The target is a DUF4143 domain-containing protein from a Gammaproteobacteria bacterium.

Target sequence: MYNRLPDLAGGTLSINSLAEDVQVSNKTLGKWVDALERLYALFRLPPFGPPEIKATKKLQKVFFYDWNAVIDEGNRFENFIAVHLLKWIYYEQDINGRDVDLRYYRNKYDREVDFVIIENNRPIHLIEAKLSDSSVTKGLRYLKGRFPEARATVVHLKGKAAMVRRSNTSPVPSLCGI

Starting minibinder sequence: MNIFERLWREFVEDAKGLNKEELRQIAELFRLAAELFKQTLRNEGDQMSPSLRRHFERSVALVERLEAHAREKAAQ

Computed backbone of the complex, before any changes:
């Protein structure tokens, strides 16, 4: 059963599993994924961490500009948030000249935070995207402890206060508090 | 030269250095990309500017051509 490219959304391991045993194939696949990114099929988020980890292509998370194409509801919501955060990043860079950027966080102990907004290389906002109301994750608690000055937010799709997907324009106001 | 012609010529050169398994892998990448671009056109095409619509139409044409080339070389 073949899968469409949006089935790769939110996963850093998909490209690695396609090319794990062939060094040349992995390099060539990476080059042509770069080309697809220039054609607006997808974008990638590097991990938050030292520069050498940021530059590692195997660790980059893949998202799609057409987030509606993502089939899995959880991955689709995460991709939706990724697109809108990236639009805010570009707006702040282009209009206000801010040194902001978007990352994700994952350490070797499997603590993960879906999105980390950095400014001047410092985390300013830590964001988890969830389908339903849930307790603060171990990853978010850990990273908030490491960077107590950063704002921490859980955005969820389902719940009385967070119907983020009512229209293409309604989620942006709920994220503008950044 | 536009980006689509440049990418086509670049792949023709890159494919010369790929073995059959690598050609099949990259062909699969291009097939999946074509499906994504086609879905974007189906879902958003009527609401796009004419230039953006042409961009996605050209992207479909390019990646389908890239896939075909890779599969032809893998079959020889």
């Amino acid at each position: 059963m073949y899968n469409r490219l949006p089935d790769l959304a939110g996963g850093t391991l998909s490209i690695n599993s396609l090319a794990e045993d062939v060094q040349v194939s992995n390099k060539t696949l990476g080059k042509w994924v770069d080309a697809l990114e220039r054609l607006y099929a997808l974008f990638r988020l590097p991990p938050f961490g030292p520069p050498e980890i940021k530059a590692t292509k195997k660790l980059q998370k893949v998202f799609f500009y057409d987030w509606n194409a993502v089939i899995d509801e959880g991955n689709r919501f995460e991709n939706f948030i990724a697109v809108h955060l990236l639009k805010w990043i570009y707006y702040e860079q282009d209009i206000n000249g801010r040194d902001v950027d978007l990352r994700y966080y994952r350490n070797k102990y499997d603590r993960e935070v879906d999105f980390v907004i950095i400014e001047n290389n410092r985390p300013i906002h830590l964001i988890e995207a969830k389908l339903s109301d849930s307790s603060v994750t171990k990853g978010l608690r850990y990273l908030k402890g490491r960077f107590p000055e950063a704002r921490a937010t859980v955005v969820h799709l389902k719940g009385k206060a967070a119907m983020v997907r009512r229209s293409n324009t309604s989620p942006v106001p709920s994220l503008c508090g950044i | 030269m536009n980006i689509f012609e440049r990418l086509w010529r670049e792949f023709v050169e890159d494919a010369k250095g790929l073995n059959k398994e690598e050609l099949r892998q990259i062909a699969e990448l291009f097939r999946l990309a074509a499906e994504l671009f086609k879905q974007t056109l189906r879902n958003e095409g009527d609401q796009m500017s004419p230039s953006l619509r042409r961009h996605f139409e050209r992207s479909v044409a390019l990646v389908e051509r890239l896939e075909a080339h890779a599969r032809e070389k893998a079959a020889q």

All structures and effects on binding here are computed, not measured, and reflect how a model judges the predicted interface.

How does the starting binder respond to p.Glu10Leu + p.Ile26Thr?

Result: The variant ranks worse, so the start remains the baseline. In the binder's first helix, Glu10 forms a salt bridge with target Lys31, which uncharged leucine cannot make. In the second helix, Ile26 packs against target Leu29 and Trp32, while the smaller, polar threonine keeps only Trp32. Either loss could be responsible.

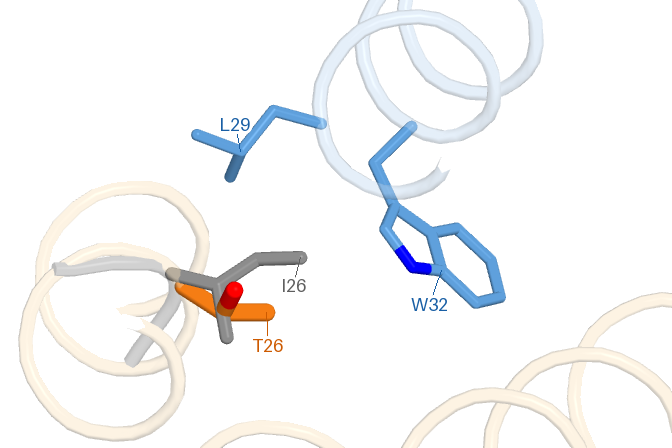
Replacement p.Ile26Thr near target Leu29 and Trp32, with the old binder laid onto the new pose (old side chain gray, new orange, target residues blue). Dashes in these pictures mark polar contacts in a single prediction; the discussion ignores those that don't recur across predictions.

What does p.Ala33Leu do in the binder's second helix?

Result: It scores far below the baseline. Binder Ala33 rests against target Leu36, and with leucine in its place the complex has no reliable pose. The likely explanation is that this spot has room only for a small side chain.

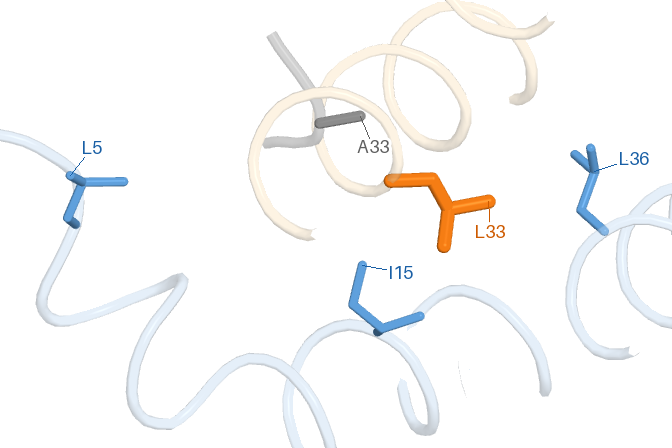
Replacement p.Ala33Leu with target Leu5, Ile15 and Leu36.

How does p.Ile26Leu compare with the baseline?

Result: Predicted binding is greatly improved, and this variant becomes the baseline. Binder Leu26 keeps isoleucine's contact with target Trp32 but not with Leu29, so the contacts do not explain the gain. Leucine suits helices better than beta-branched isoleucine does, which may help.

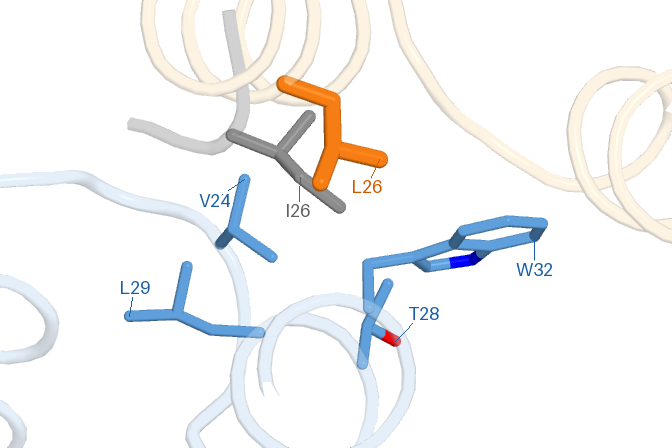
Replacement p.Ile26Leu with target Val24, Thr28, Leu29 and Trp32.

What follows from p.Asp14Glu + p.Asn43Gln?

Result: The pair is computed to be highly unfavorable. Like aspartate, Glu14 in the binder's first helix forms a salt bridge with target Lys31 and a hydrogen bond to Trp32. Binder residue 43 only grazes target Asp66 in either form. Binder Glu10 stops packing against target Lys31, perhaps disturbed by its longer neighbor, but the contacts give no clear reason for so large a drop.

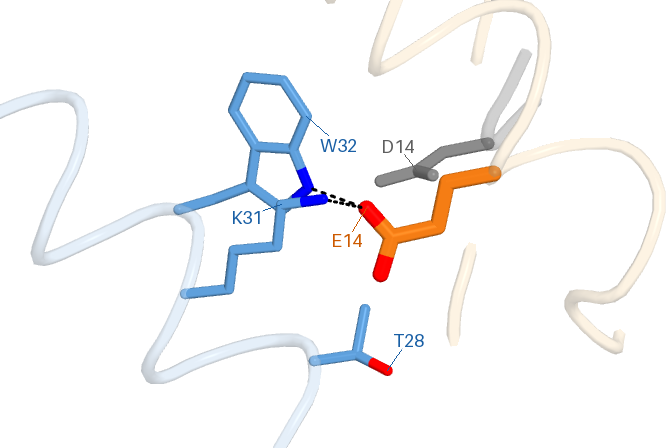
Replacement p.Asp14Glu with target Thr28, Lys31 and Trp32.

How does p.Leu32Phe fare in the binder's second helix?

Result: It ranks far worse. Binder Leu32 lies against target Leu5, and phenylalanine also reaches Asn3 and Pro6. However, binder Leu36 loses target Pro6, and binder Leu29 loses target Trp32. The larger ring seems to gain its contacts at its neighbors' expense.

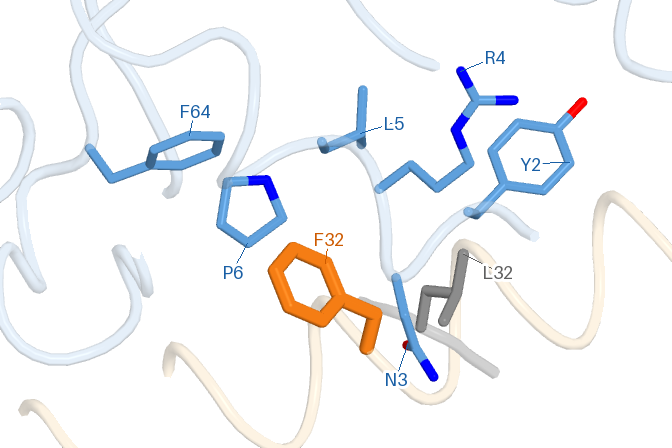
Replacement p.Leu32Phe with target Asn3, Leu5, Pro6 and nearby residues.

What is the effect of p.Glu21Arg + p.Phe56Met?

Result: Predicted binding is sharply reduced. Binder Glu21 has no lasting partner, whereas arginine forms a hydrogen bond to target Gln23. In the binder's third helix, Phe56 brushes target Leu39 and Tyr40, and methionine loses that touch. These small shifts do not account for the drop.

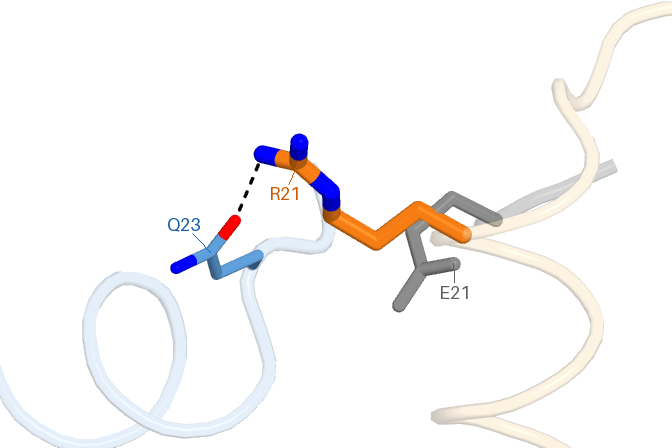
Replacement p.Glu21Arg with target Gln23.

Where does p.Phe11Leu + p.Phe56Met rank?

Result: Far below the baseline. Phe11, in the binder's first helix, packs against target Trp32, but leucine only skims Lys31, Trp32 and Ala35. Binder Glu10 also loses its salt bridge to target Lys31. Losing the aromatic pairing is a plausible cause, although binder Met56, again without a steady contact, could share the blame.

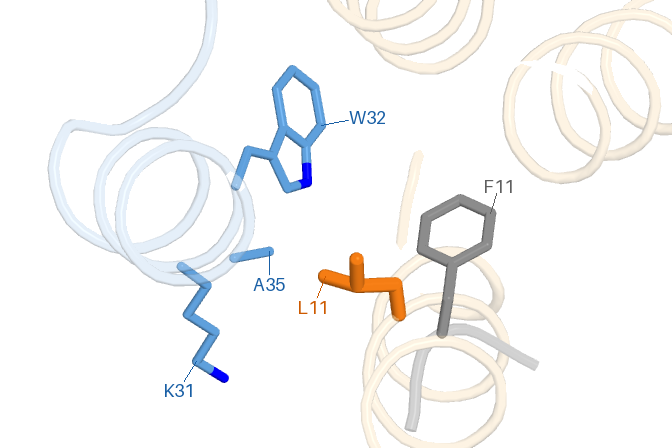
Replacement p.Phe11Leu with target Lys31, Trp32 and Ala35.

What happens with p.Glu44Ser + p.Phe56Ile?

Result: The variant scores above the baseline and replaces it. Binder Glu44 forms a hydrogen bond to target Asn68 but sits close to the like charge of Asp66. Neutral serine makes no steady contact, so relief of that repulsion may outweigh the lost bond. Binder Ile56 has no steady partner either, while binder Leu62 now packs against target Leu39. The credit cannot be divided between the replacements.

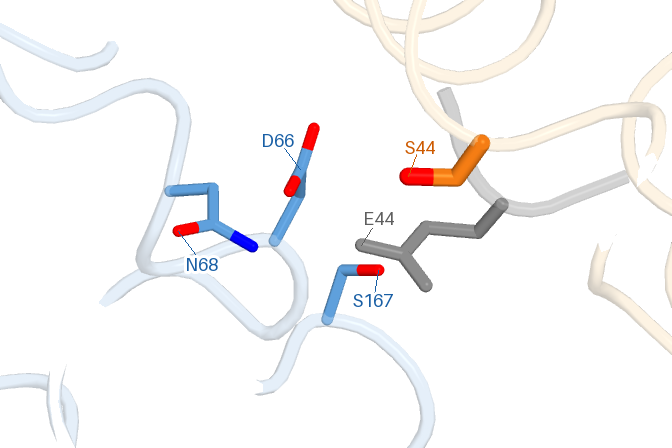
Replacement p.Glu44Ser with target Asp66, Asn68 and Ser167.

How does the binder's second helix take p.Arg31Leu + p.Leu32Asp?

Result: The change is computed to be strongly unfavorable. Binder Arg31 packs against target Tyr2, a contact leucine gives up. Binder Asp32 gains a backbone hydrogen bond with target Asn3 but puts a charge against nonpolar Leu5, probably a poor trade. The hydrogen bond from binder Gln39 to target Arg4 also disappears.

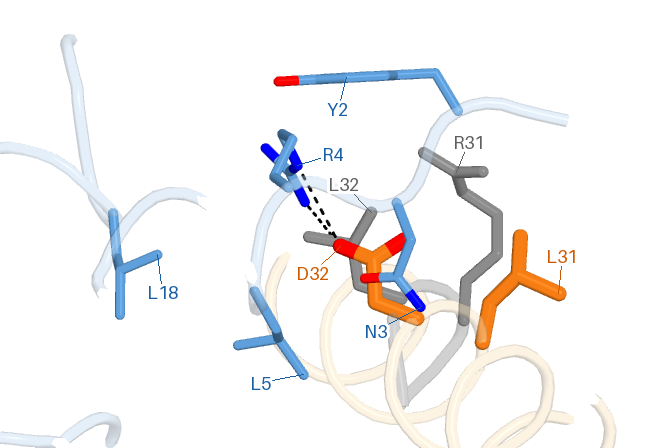
Replacements p.Leu32Asp and p.Arg31Leu with target Tyr2, Asn3, Arg4 and Leu5.

What does p.Leu32Phe do on the present baseline?

Result: It ranks far worse here too. The pose shifts, and binder residue 32 leaves target Leu5 for Ile15, Phe64 and Ala69. The binder's first helix loses packing against target Lys31, Ala35 and Arg38. The ring apparently fits poorly where leucine sits.

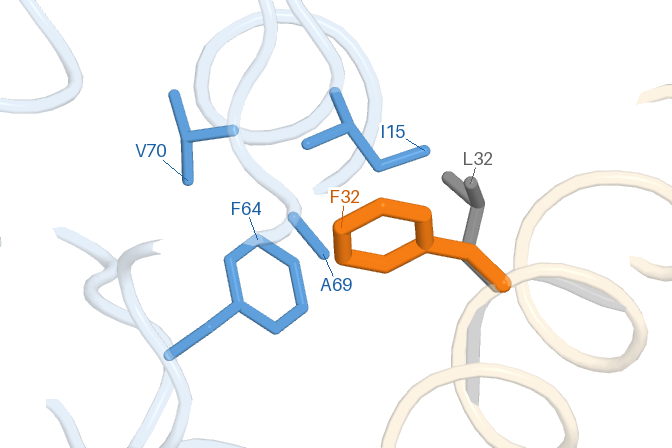
Replacement p.Leu32Phe with target Ile15, Phe64, Ala69 and Val70, the old binder laid onto the new pose.

What is predicted for p.Leu26Trp + p.Leu36Glu?

Result: The variant scores far below the baseline, and its pose is uncertain. In the baseline, binder Leu26 meets target Trp32, and binder Leu36 nestles against target Pro6 and Phe64. Tryptophan may crowd the first site, and glutamate would bring a charge into the nonpolar second. Either might be enough.

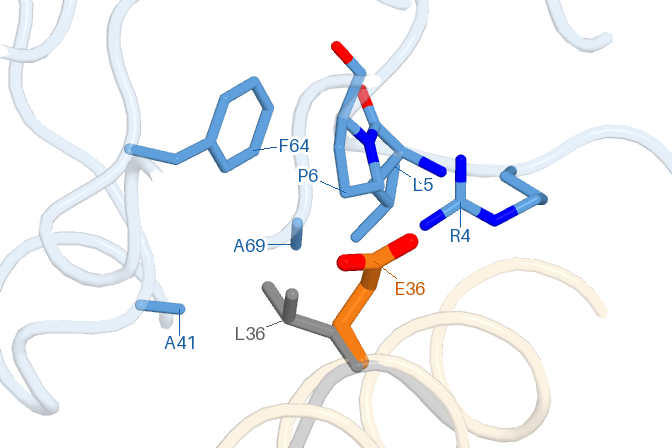
Replacement p.Leu36Glu with target Pro6, Phe64 and nearby residues, the variant laid onto the earlier design's pose.

What comes of p.Leu7Phe in the binder's first helix?

Result: Predicted binding is essentially unchanged, and the baseline keeps Leu7. That leucine contacts target Ala35 and Leu39, and phenylalanine adds Trp32 and Arg38, while binder Leu62 loses target Leu39. The site appears to accept a larger hydrophobic group without rewarding it.

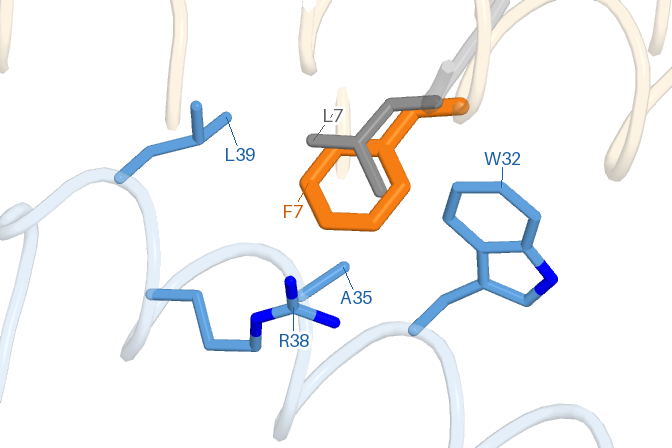
Replacement p.Leu7Phe with target Trp32, Ala35, Arg38 and Leu39.

How does p.Phe37Val + p.Ser59Leu score?

Result: It ranks far worse, and the binder cannot be placed with confidence. In the baseline, binder Phe37 packs against target Ala41, and Ser59 in the third helix lightly touches target Leu39. Valine may leave a gap, or leucine may crowd a tight space, but the pair cannot distinguish these possibilities.

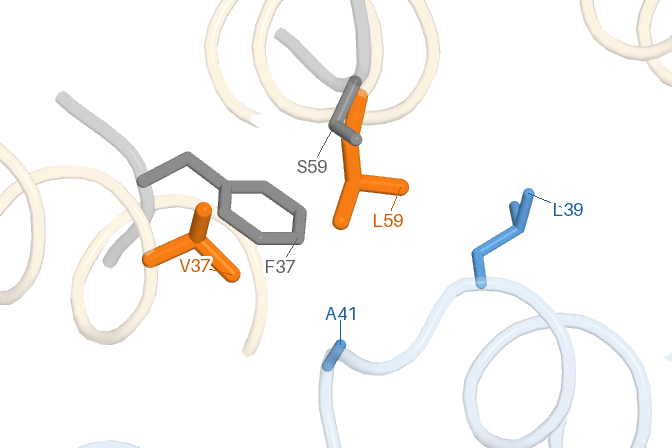
Replacements p.Ser59Leu and p.Phe37Val with target Leu39 and Ala41.

What do p.Glu21Asn + p.Gln39Glu do in the binder's second helix?

Result: Predicted binding is improved, making this variant the baseline. Binder Gln39 forms a hydrogen bond to target Arg4, and glutamate turns it into a salt bridge. Binder Asn21 lightly touches target Asp21 and Val24, where glutamate had no steady contact. Both the new charge pair and the removal of an acid near target Asp21 could help, and neither is tested alone.

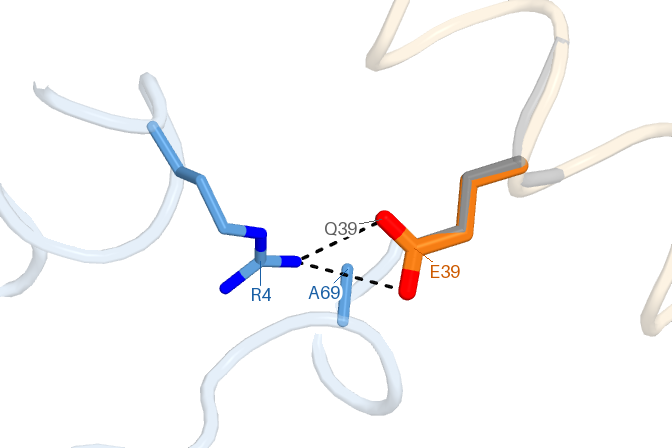
Replacement p.Gln39Glu with target Arg4 and Ala69.

How does p.Leu32Phe + p.Ser44Tyr compare?

Result: Predicted binding is greatly reduced. The pose shifts as binder residue 32 trades target Asn3 and Leu5 for Ile15, Phe64 and Ala69, and binder Phe4 and Leu7 lose target Leu39. Binder Tyr44, like serine, finds no lasting partner. Phe32 is the likelier cause, since it is unfavorable alone.

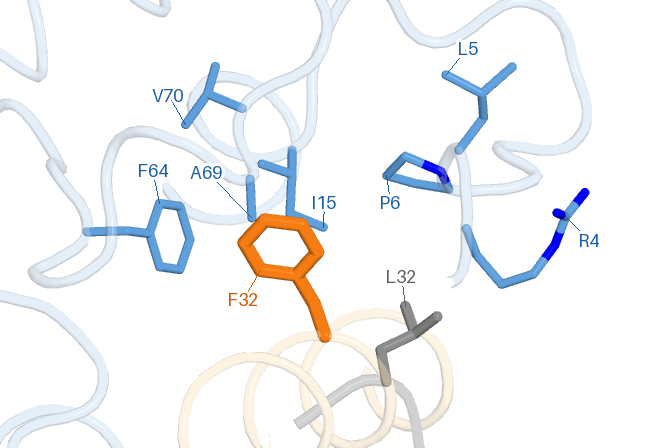
Replacement p.Leu32Phe with target Leu5, Ile15, Phe64, Ala69 and nearby residues.

The best design carries p.Glu21Asn + p.Ile26Leu + p.Gln39Glu + p.Glu44Ser + p.Phe56Ile. It ranks far better than the start, and its interface is predicted with confidence.

Final sequence: MNIFERLWREFVEDAKGLNKNELRQLAELFRLAAELFKETLRNSGDQMSPSLRRHIERSVALVERLEAHAREKAAQ

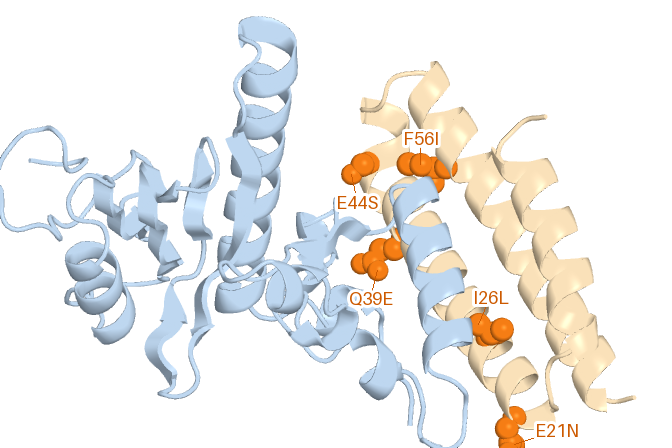
The final complex, with the target pale blue, the binder pale orange and side chains that differ from the start as orange spheres.

The predictions favor closely fitted hydrophobic side chains against this target. Binder Leu7, Phe11, Leu26, Leu29 and Phe30 surround target Trp32, with leucine clearly preferred over isoleucine at 26. Binder Ala33 stays small against target Leu36. Binder Leu32, Leu36 and Phe37 cover the patch formed by target Leu5, Pro6, Ala41 and Phe64, while binder Phe4, Leu7, His55 and Leu62 meet target Leu39.

Around this core, the favored design pairs binder Glu10 and Asp14 with target Lys31, and binder Glu39 with target Arg4, while leaving binder position 44 neutral near target Asp66. The clearest things to avoid are leucine at binder position 33 and phenylalanine at 32. Acids at binder positions 32 and 36, and smaller side chains at 11 and 37, also look unfavorable, though they appear only alongside other replacements.